# Substitutions in a nanobody against a SnoaL-like domain-containing protein

A threonine in a loop of the target, a SnoaL-like domain-containing protein, sits among side chains from the starting nanobody's framework, CDR1 and CDR3. Next to it lies a methionine, and glutamates lend the site negative charge. Every structure here is computed, and every effect on binding comes from a model's assessment of the predicted interface rather than from measurement.

Target sequence: MTPTEIVTALWDRMQARDWAGVEALLAEDVVVEWPVSAERIVGRDNYLRVNAEYPEGWSIRLLRTVAAGDTVVSEVEVPHETMGIHRVASFWTVWDGRIVAGREYWSELGSDPSPSWRADFVQPM

Starting nanobody: EVQLVESGGGLVQPGGSLRLSCAASGFSLSNSYVSWVRQAPGKGLEWIGRIDQEGNTKYNPSLKSLVTISRDNSKNTLYLQMNSLRAEDTATYYCARVDLPPKPSFFGATIYWGQGTTVTVSS

Co-folded model of the target and the binder:
């Protein structure tokens, strides 16, 4: 599998709740960092557990991937039926057919307050 | 006992406005995370927006211009104001309390649902 195919499979298998299939894509000692909350997840088992224990009602929509050598960046939208809509930009390092590192920027969707200093220069998406 | 009771649904013409209410009992809205959610006939659940424990609101970007969430802490009641209603806004509307654990060592949430109130937008 190419690095892009590995990262695409990661999100597809998460959507399917195929946790054994997700495990197969990860190095045992993978570290995933979450800079927005200043957390890191050390090890494959911990990464699987954090994702598998998130309250149900979520779904995965892969928006795009960009690859450069061993680095793949994925942009994903994660709607939740009761807990809001999030997007995540994830920087993955792939080596020897497995994800060995990740860095994920999770953001909750919703309008910012409309500050006056930029009101003339922006418009709704 | 935690209870949420939605009201204010009914038949409305396209272009009209409607305000839904969610009366809460057994807990205080002033420090709660509560969402509005809808389900159109034959469709899945769609998140509309939420008010968090601090009173900050967030909205589904596809619905933002159409809806406003507010609360009245003295009545322990949450509101959903809907404007410029369209036939596609026909749905059952629910409020749902999300009881998130306060600590990071346990990732679990309990969700308490109201019974829903039905809005029909038709000429």
């Amino acid at each position: 599998m190419t690095p892009t195919e590995i990262v695409t499979a990661l999100w597809d298998r998460m959507q399917a709740r195929d946790w054994a299939g997700v495990e197969a894509l990860l190095a045992e000692d993978v570290v995933v960092e979450w800079p927005v909350s200043a957390e890191r997840i050390v090890g494959r088992d911990n990464y699987l557990r954090v994702n598998a224990e998130y309250p149900e009602g979520w779904s995965i929509r892969l928006l795009r991937t960009v690859a450069a050598g061993d680095t793949v960046v994925s942009e994903v939208e994660v709607p939740h039926e009761t807990m809001g809509i999030h997007r995540v930009a994830s920087f993955w390092t792939v080596w020897d057919g497995r994800i060995v590192a990740g860095r994920e920027y999770w953001s909750e969707l919703g309008s910012d307050p409309s500050p006056s200093w930029r009101a003339d220069f922006v418009q709704p998406m | 006992e935690v209870q949420l009771v939605e009201s204010g649904g009914g038949l409305v013409q396209p272009g009209g406005s409607l305000r839904l209410s969610c009366a809460a009992s057994g807990f205080s809205l002033s420090n709660s995370y509560v969402s509005w959610v809808r389900q159109a006939p034959g469709k899945g659940l769609e998140w509309i927006g939420r008010i968090d424990q601090e009173g900050n609101t967030k909205y589904n970007p596809s619905l933002k211009s159409l809806v406003t969430i507010s609360r009245d802490n003295s009545k322990n009641t949450l509101y959903l104001q809907m404007n410029s209603l369209r036939a596609e806004d026909t749905a059952t509307y629910y409020c749902a309390r999300v009881d998130l654990p306060p600590k990071p060592s346990f990732f679990g949430a309990t969700i308490y649902w109201g019974q829903g109130t039905t809005v029909t937008v038709s000429s």

Numbering runs sequentially along each chain and follows no antibody scheme.

## p.Ser35Val

When it comes to p.Ser35Val in CDR1, predicted binding gets far worse. The binder's Ser35 hydrogen-bonds to the backbone of target Thr82, whereas the valine candidate cannot be placed reliably. Valine has no hydroxyl and adds a branch, so a lost bond or crowding may be responsible. The starting sequence remains the working design.

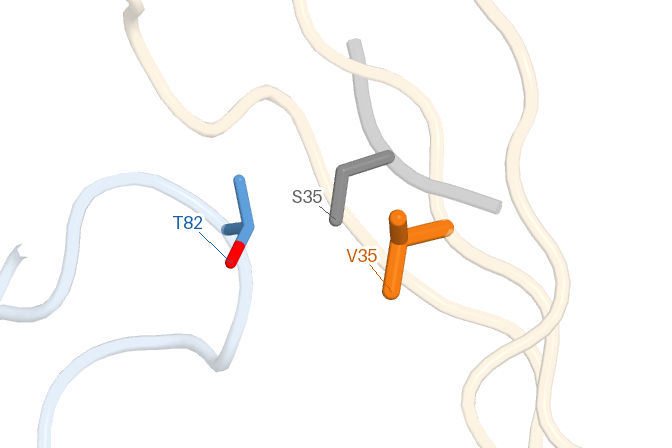
p.Ser35Val beside target Thr82, with the old side chain gray, the new one orange and the target blue. Dashes in these pictures mark polar contacts in a single prediction; a bond that most other predictions lack is treated as absent in the text.

## p.Lys58Tyr

Incorporating p.Lys58Tyr in CDR2 is expected to reduce affinity sharply. Lys58 rests against target Glu108 and Gly110, and with tyrosine no convincing complex emerges. A rigid ring may fit poorly where a slender chain lies along the target's loop. Lysine stays.

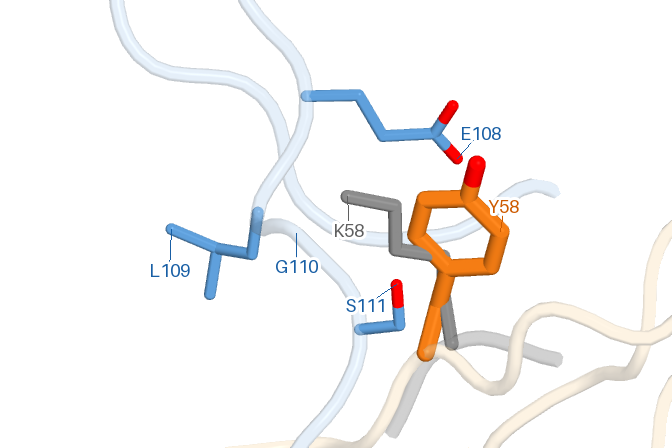
p.Lys58Tyr with target Glu108, Leu109, Gly110 and Ser111.

## p.Val98Gln

Predicted affinity class for p.Val98Gln in CDR3: severely compromised. Val98 sits against target Thr82 and Met83, while the candidate's placement is uncertain. Glutamine is probably too long or too polar to replace this compact hydrophobic contact, and it is dropped.

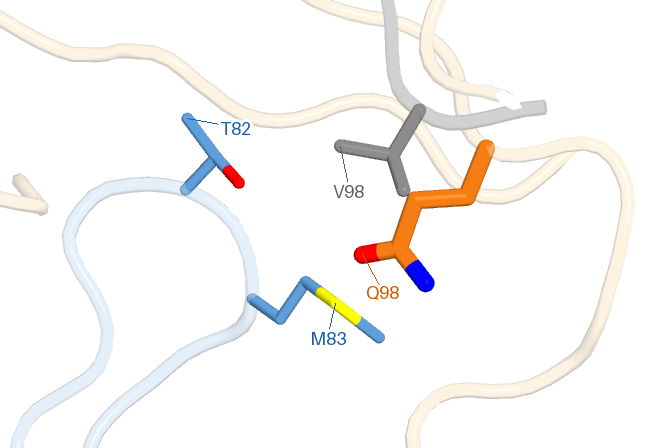
p.Val98Gln with target Thr82 and Met83.

## p.Leu100Phe

Now, when it comes to p.Leu100Phe in CDR3, modelled binding gets better. Leu100 only grazes target Met83, but phenylalanine settles against it. Aromatic rings pair well with methionine's polarizable sulfur, which plausibly explains the gain. Phe100 enters the working design.

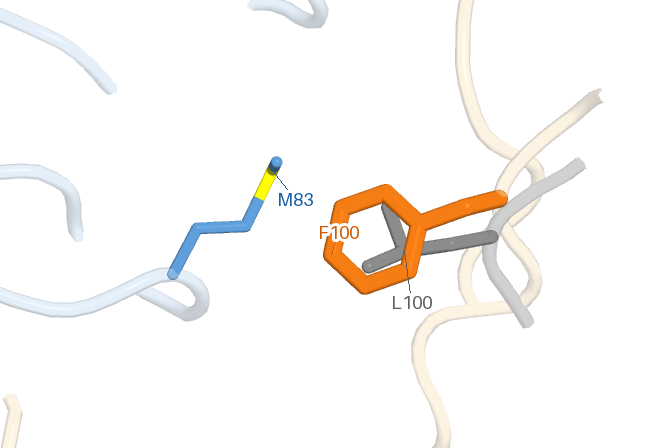
p.Leu100Phe beside target Met83.

## p.Ser35Asp and p.Gly108Ala

Incorporating p.Ser35Asp with p.Gly108Ala is predicted to reduce affinity greatly. The binder's Ser35 touches target Thr82 and bonds to its backbone, while its CDR3 Gly108 merely brushes target Glu53 and Pro55. The candidate has no dependable binding geometry. Charged aspartate cannot donate a hydrogen bond as serine can, and alanine may restrict the loop, but the effects cannot be separated. Neither is kept.

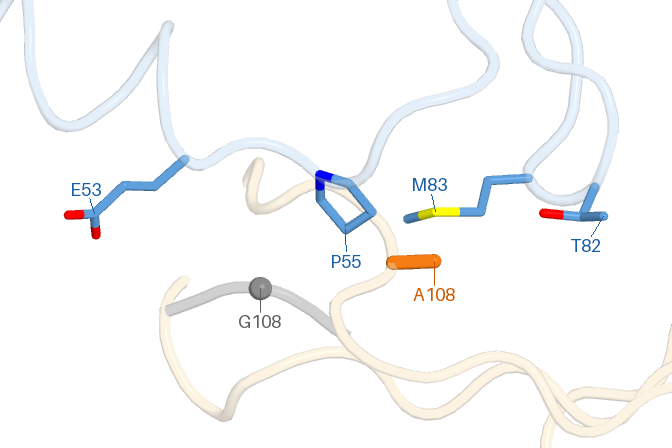
p.Gly108Ala, with the candidate laid onto the earlier design's pose, near target Glu53, Pro55, Thr82 and Met83.

## p.Phe106Pro

Computed affinity class for p.Phe106Pro in CDR3: essentially unaltered. Phe106 has no lasting partner on the target, whereas proline meets target Tyr54. An added contact evidently need not improve a design, and Phe106 stays.

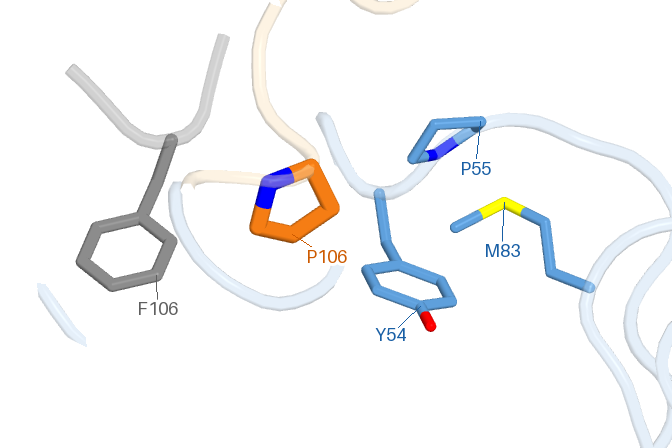
p.Phe106Pro, with the old binder laid onto the new pose, near target Tyr54, Pro55 and Met83.

## p.Tyr33Ser and p.Phe100Tyr

When it comes to p.Tyr33Ser with p.Phe100Tyr, predicted binding gets much worse. Both original rings lean on target Met83, and Tyr33 in CDR1 also hydrogen-bonds to its backbone. The candidate finds no trustworthy position. Removing one ring and adding a hydroxyl to the other may spoil the methionine's surroundings, though either change could dominate. Both are discarded.

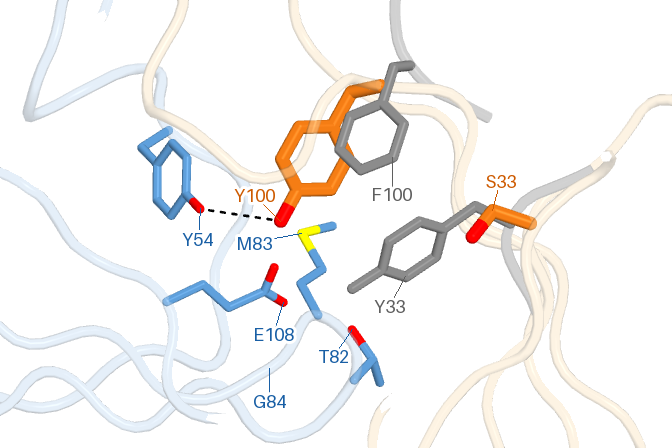
p.Tyr33Ser and p.Phe100Tyr with target Tyr54, Thr82, Met83, Gly84 and Glu108.

## p.Val98Thr and p.Phe106Asn

Incorporating p.Val98Thr with p.Phe106Asn is expected to cut affinity steeply. Val98 contacts target Thr82 and Met83, Phe106 has no regular partner, and the new complex is too uncertain to read. Threonine nearly matches valine in shape, so polarity at position 98 is a reasonable suspect, although Asn106 may contribute. The working design is unchanged.

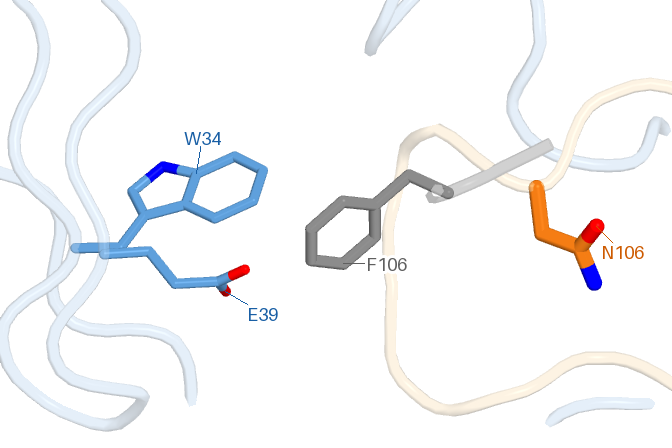
p.Phe106Asn, with the candidate laid onto the earlier design's pose, alongside target Trp34 and Glu39.

## p.Lys58Asn and p.Phe106Pro

Predicted affinity class for p.Lys58Asn with p.Phe106Pro: improved. In the working design, Lys58 touches target Gly110 and forms a salt bridge with target Asp112. Asparagine keeps the glycine contact and trades the bridge for hydrogen bonds to target Glu108 and the backbone of target Leu109. Elsewhere, binder Lys64 loses touch with target Ser111.

Position 106 holds no consistent contact before or after, and proline alone makes little difference. This suggests that the short amide at position 58 drives the gain, possibly with help from proline. Both are carried forward.

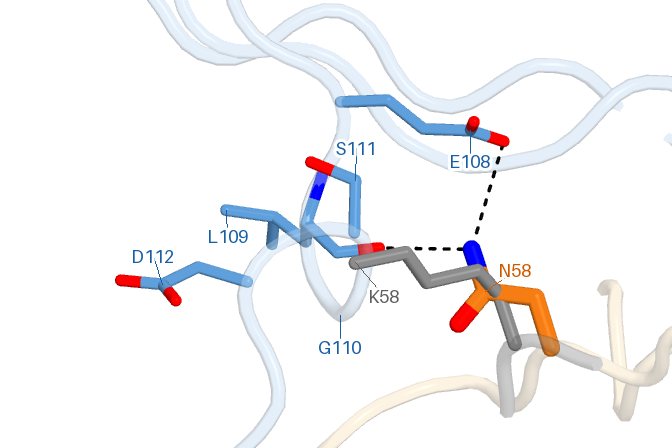
p.Lys58Asn with target Glu108 through Asp112.

## p.Thr110Lys

Now, when it comes to p.Thr110Lys in CDR3, modelled binding stays about where it is. Neither side chain engages the target persistently, which fits the lack of effect. The working design keeps threonine.

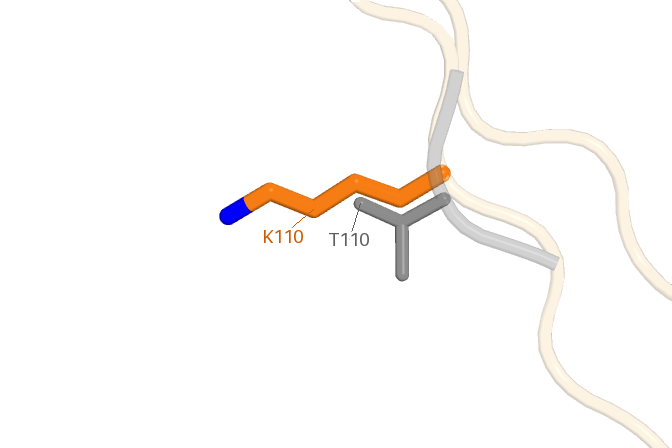
p.Thr110Lys, with no target residue close enough to draw.

## p.Arg50Gln

Incorporating p.Arg50Gln in CDR2 is predicted to reduce affinity drastically. Arg50 forms a salt bridge with target Glu108, and the glutamine candidate yields no credible arrangement. A shorter, neutral side chain cannot reproduce that charge pair, which likely accounts for the loss. Arginine stays.

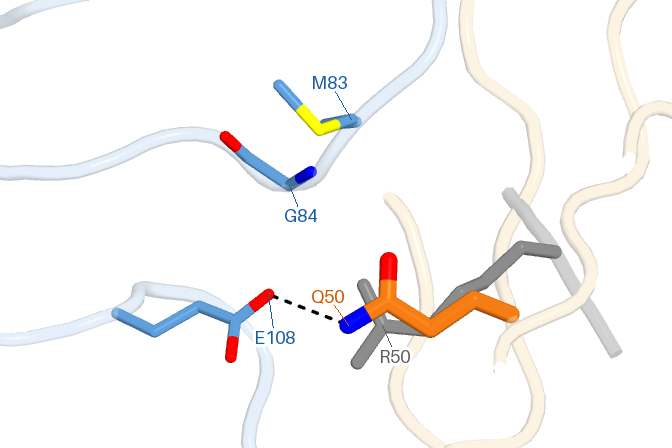
p.Arg50Gln with target Met83, Gly84 and Glu108.

## p.Arg50Val and p.Val98Asn

Expected affinity class for p.Arg50Val with p.Val98Asn: heavily compromised. The pair removes the positive charge facing target Glu108 and puts an amide where valine meets target Thr82 and Met83. No reliable complex results. Either change might suffice, given the glutamine candidates at these positions, and neither is retained.

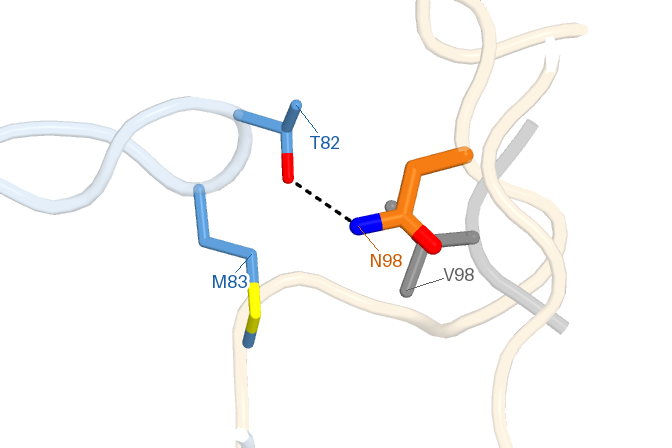
p.Val98Asn with target Thr82 and Met83.

## p.Ile111Glu

When it comes to p.Ile111Glu in CDR3, predicted binding holds roughly level. Ile111 lies against target Thr82, and glutamate preserves that contact while adding a hydrogen bond to it. The cost of stripping water from a carboxylate may offset the new bond. Isoleucine remains.

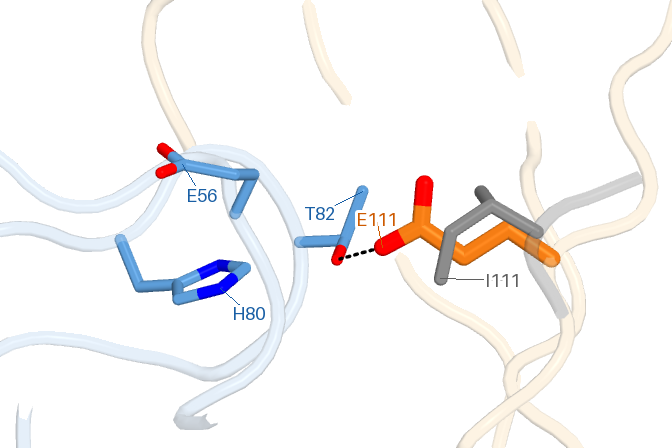
p.Ile111Glu with target Glu56, His80 and Thr82.

## p.Pro102Asp and p.Thr110Lys

Incorporating p.Pro102Asp with p.Thr110Lys is expected to boost affinity. Neither CDR3 position has a stable target contact before or after, so their own contacts do not explain the result. Binder Pro106 does gain a contact with target Pro55, hinting at a shift in the loop. Since Lys110 alone changes little, Asp102 or the combination is the likely cause. Both join the working design.

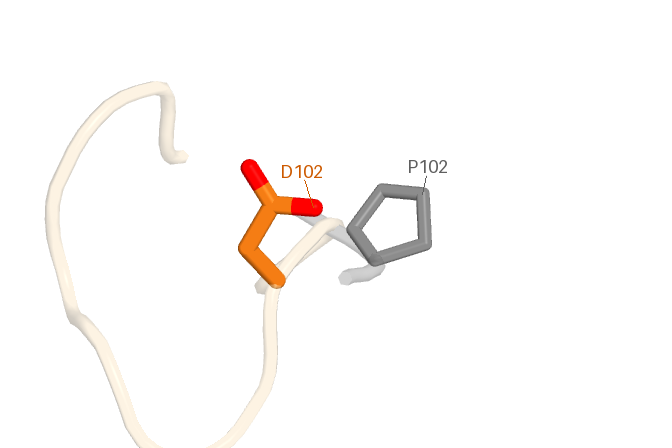
p.Pro102Asp, with no target residue near enough to show.

## p.Ser35Glu and p.Phe100Trp

Computed affinity class for p.Ser35Glu with p.Phe100Trp: badly compromised. In the working design, Ser35 touches target Thr82 and hydrogen-bonds to its backbone, while Phe100 rests on target Met83. Where the candidate sits on the target is unclear. A long, charged glutamate may not fit in place of the small hydroxyl, and tryptophan's larger ring may crowd the methionine, but neither substitution is tested alone. The working design keeps Ser35 and Phe100.

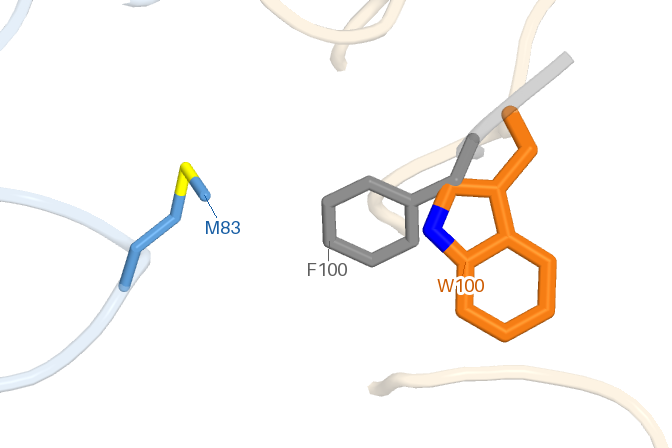
p.Phe100Trp, with the candidate laid onto the earlier design's pose, beside target Met83.

## The resulting design

The best design overall carries p.Lys58Asn, p.Leu100Phe, p.Pro102Asp, p.Phe106Pro and p.Thr110Lys. Its predicted binding is far better than the starting nanobody's, although the interface is modelled with only moderate confidence.

Final nanobody: EVQLVESGGGLVQPGGSLRLSCAASGFSLSNSYVSWVRQAPGKGLEWIGRIDQEGNTNYNPSLKSLVTISRDNSKNTLYLQMNSLRAEDTATYYCARVDFPDKPSPFGAKIYWGQGTTVTVSS

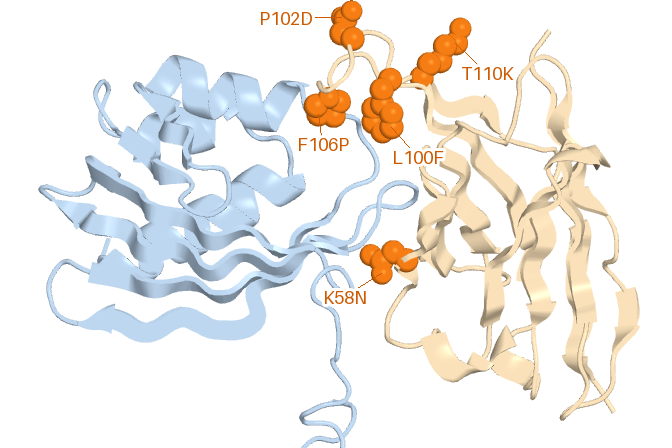
The whole final complex, with the target pale blue, the binder pale orange and side chains that differ from the start as orange spheres.

## What this target wants from a binder

The predictions favor a close, largely hydrophobic fit around target Thr82 and Met83. The binder's framework residues Val37, Trp47 and Trp113 surround the threonine, though no candidate tests them, and a small hydroxyl at binder position 35 bonds to its backbone. The methionine is best served by compact, nonpolar Val98 and the rings of Tyr33 and Phe100.

Along target Glu108 to Gly110, the preference turns polar: a positive arginine at binder position 50 for the salt bridge, and a short amide at 58 for backbone hydrogen bonding. Parts of CDR3 allow more freedom. Position 111 accepts glutamate, Pro106 ends up against target Tyr54 and Pro55, and Asp102 with Lys110 appears to help indirectly.

The predictions argue against valine at binder position 35, loss of arginine at 50, tyrosine at 58 and polar side chains at 98. Acids at 35, serine at 33, and tyrosine or tryptophan at 100 also warrant caution, though that evidence comes only from paired substitutions.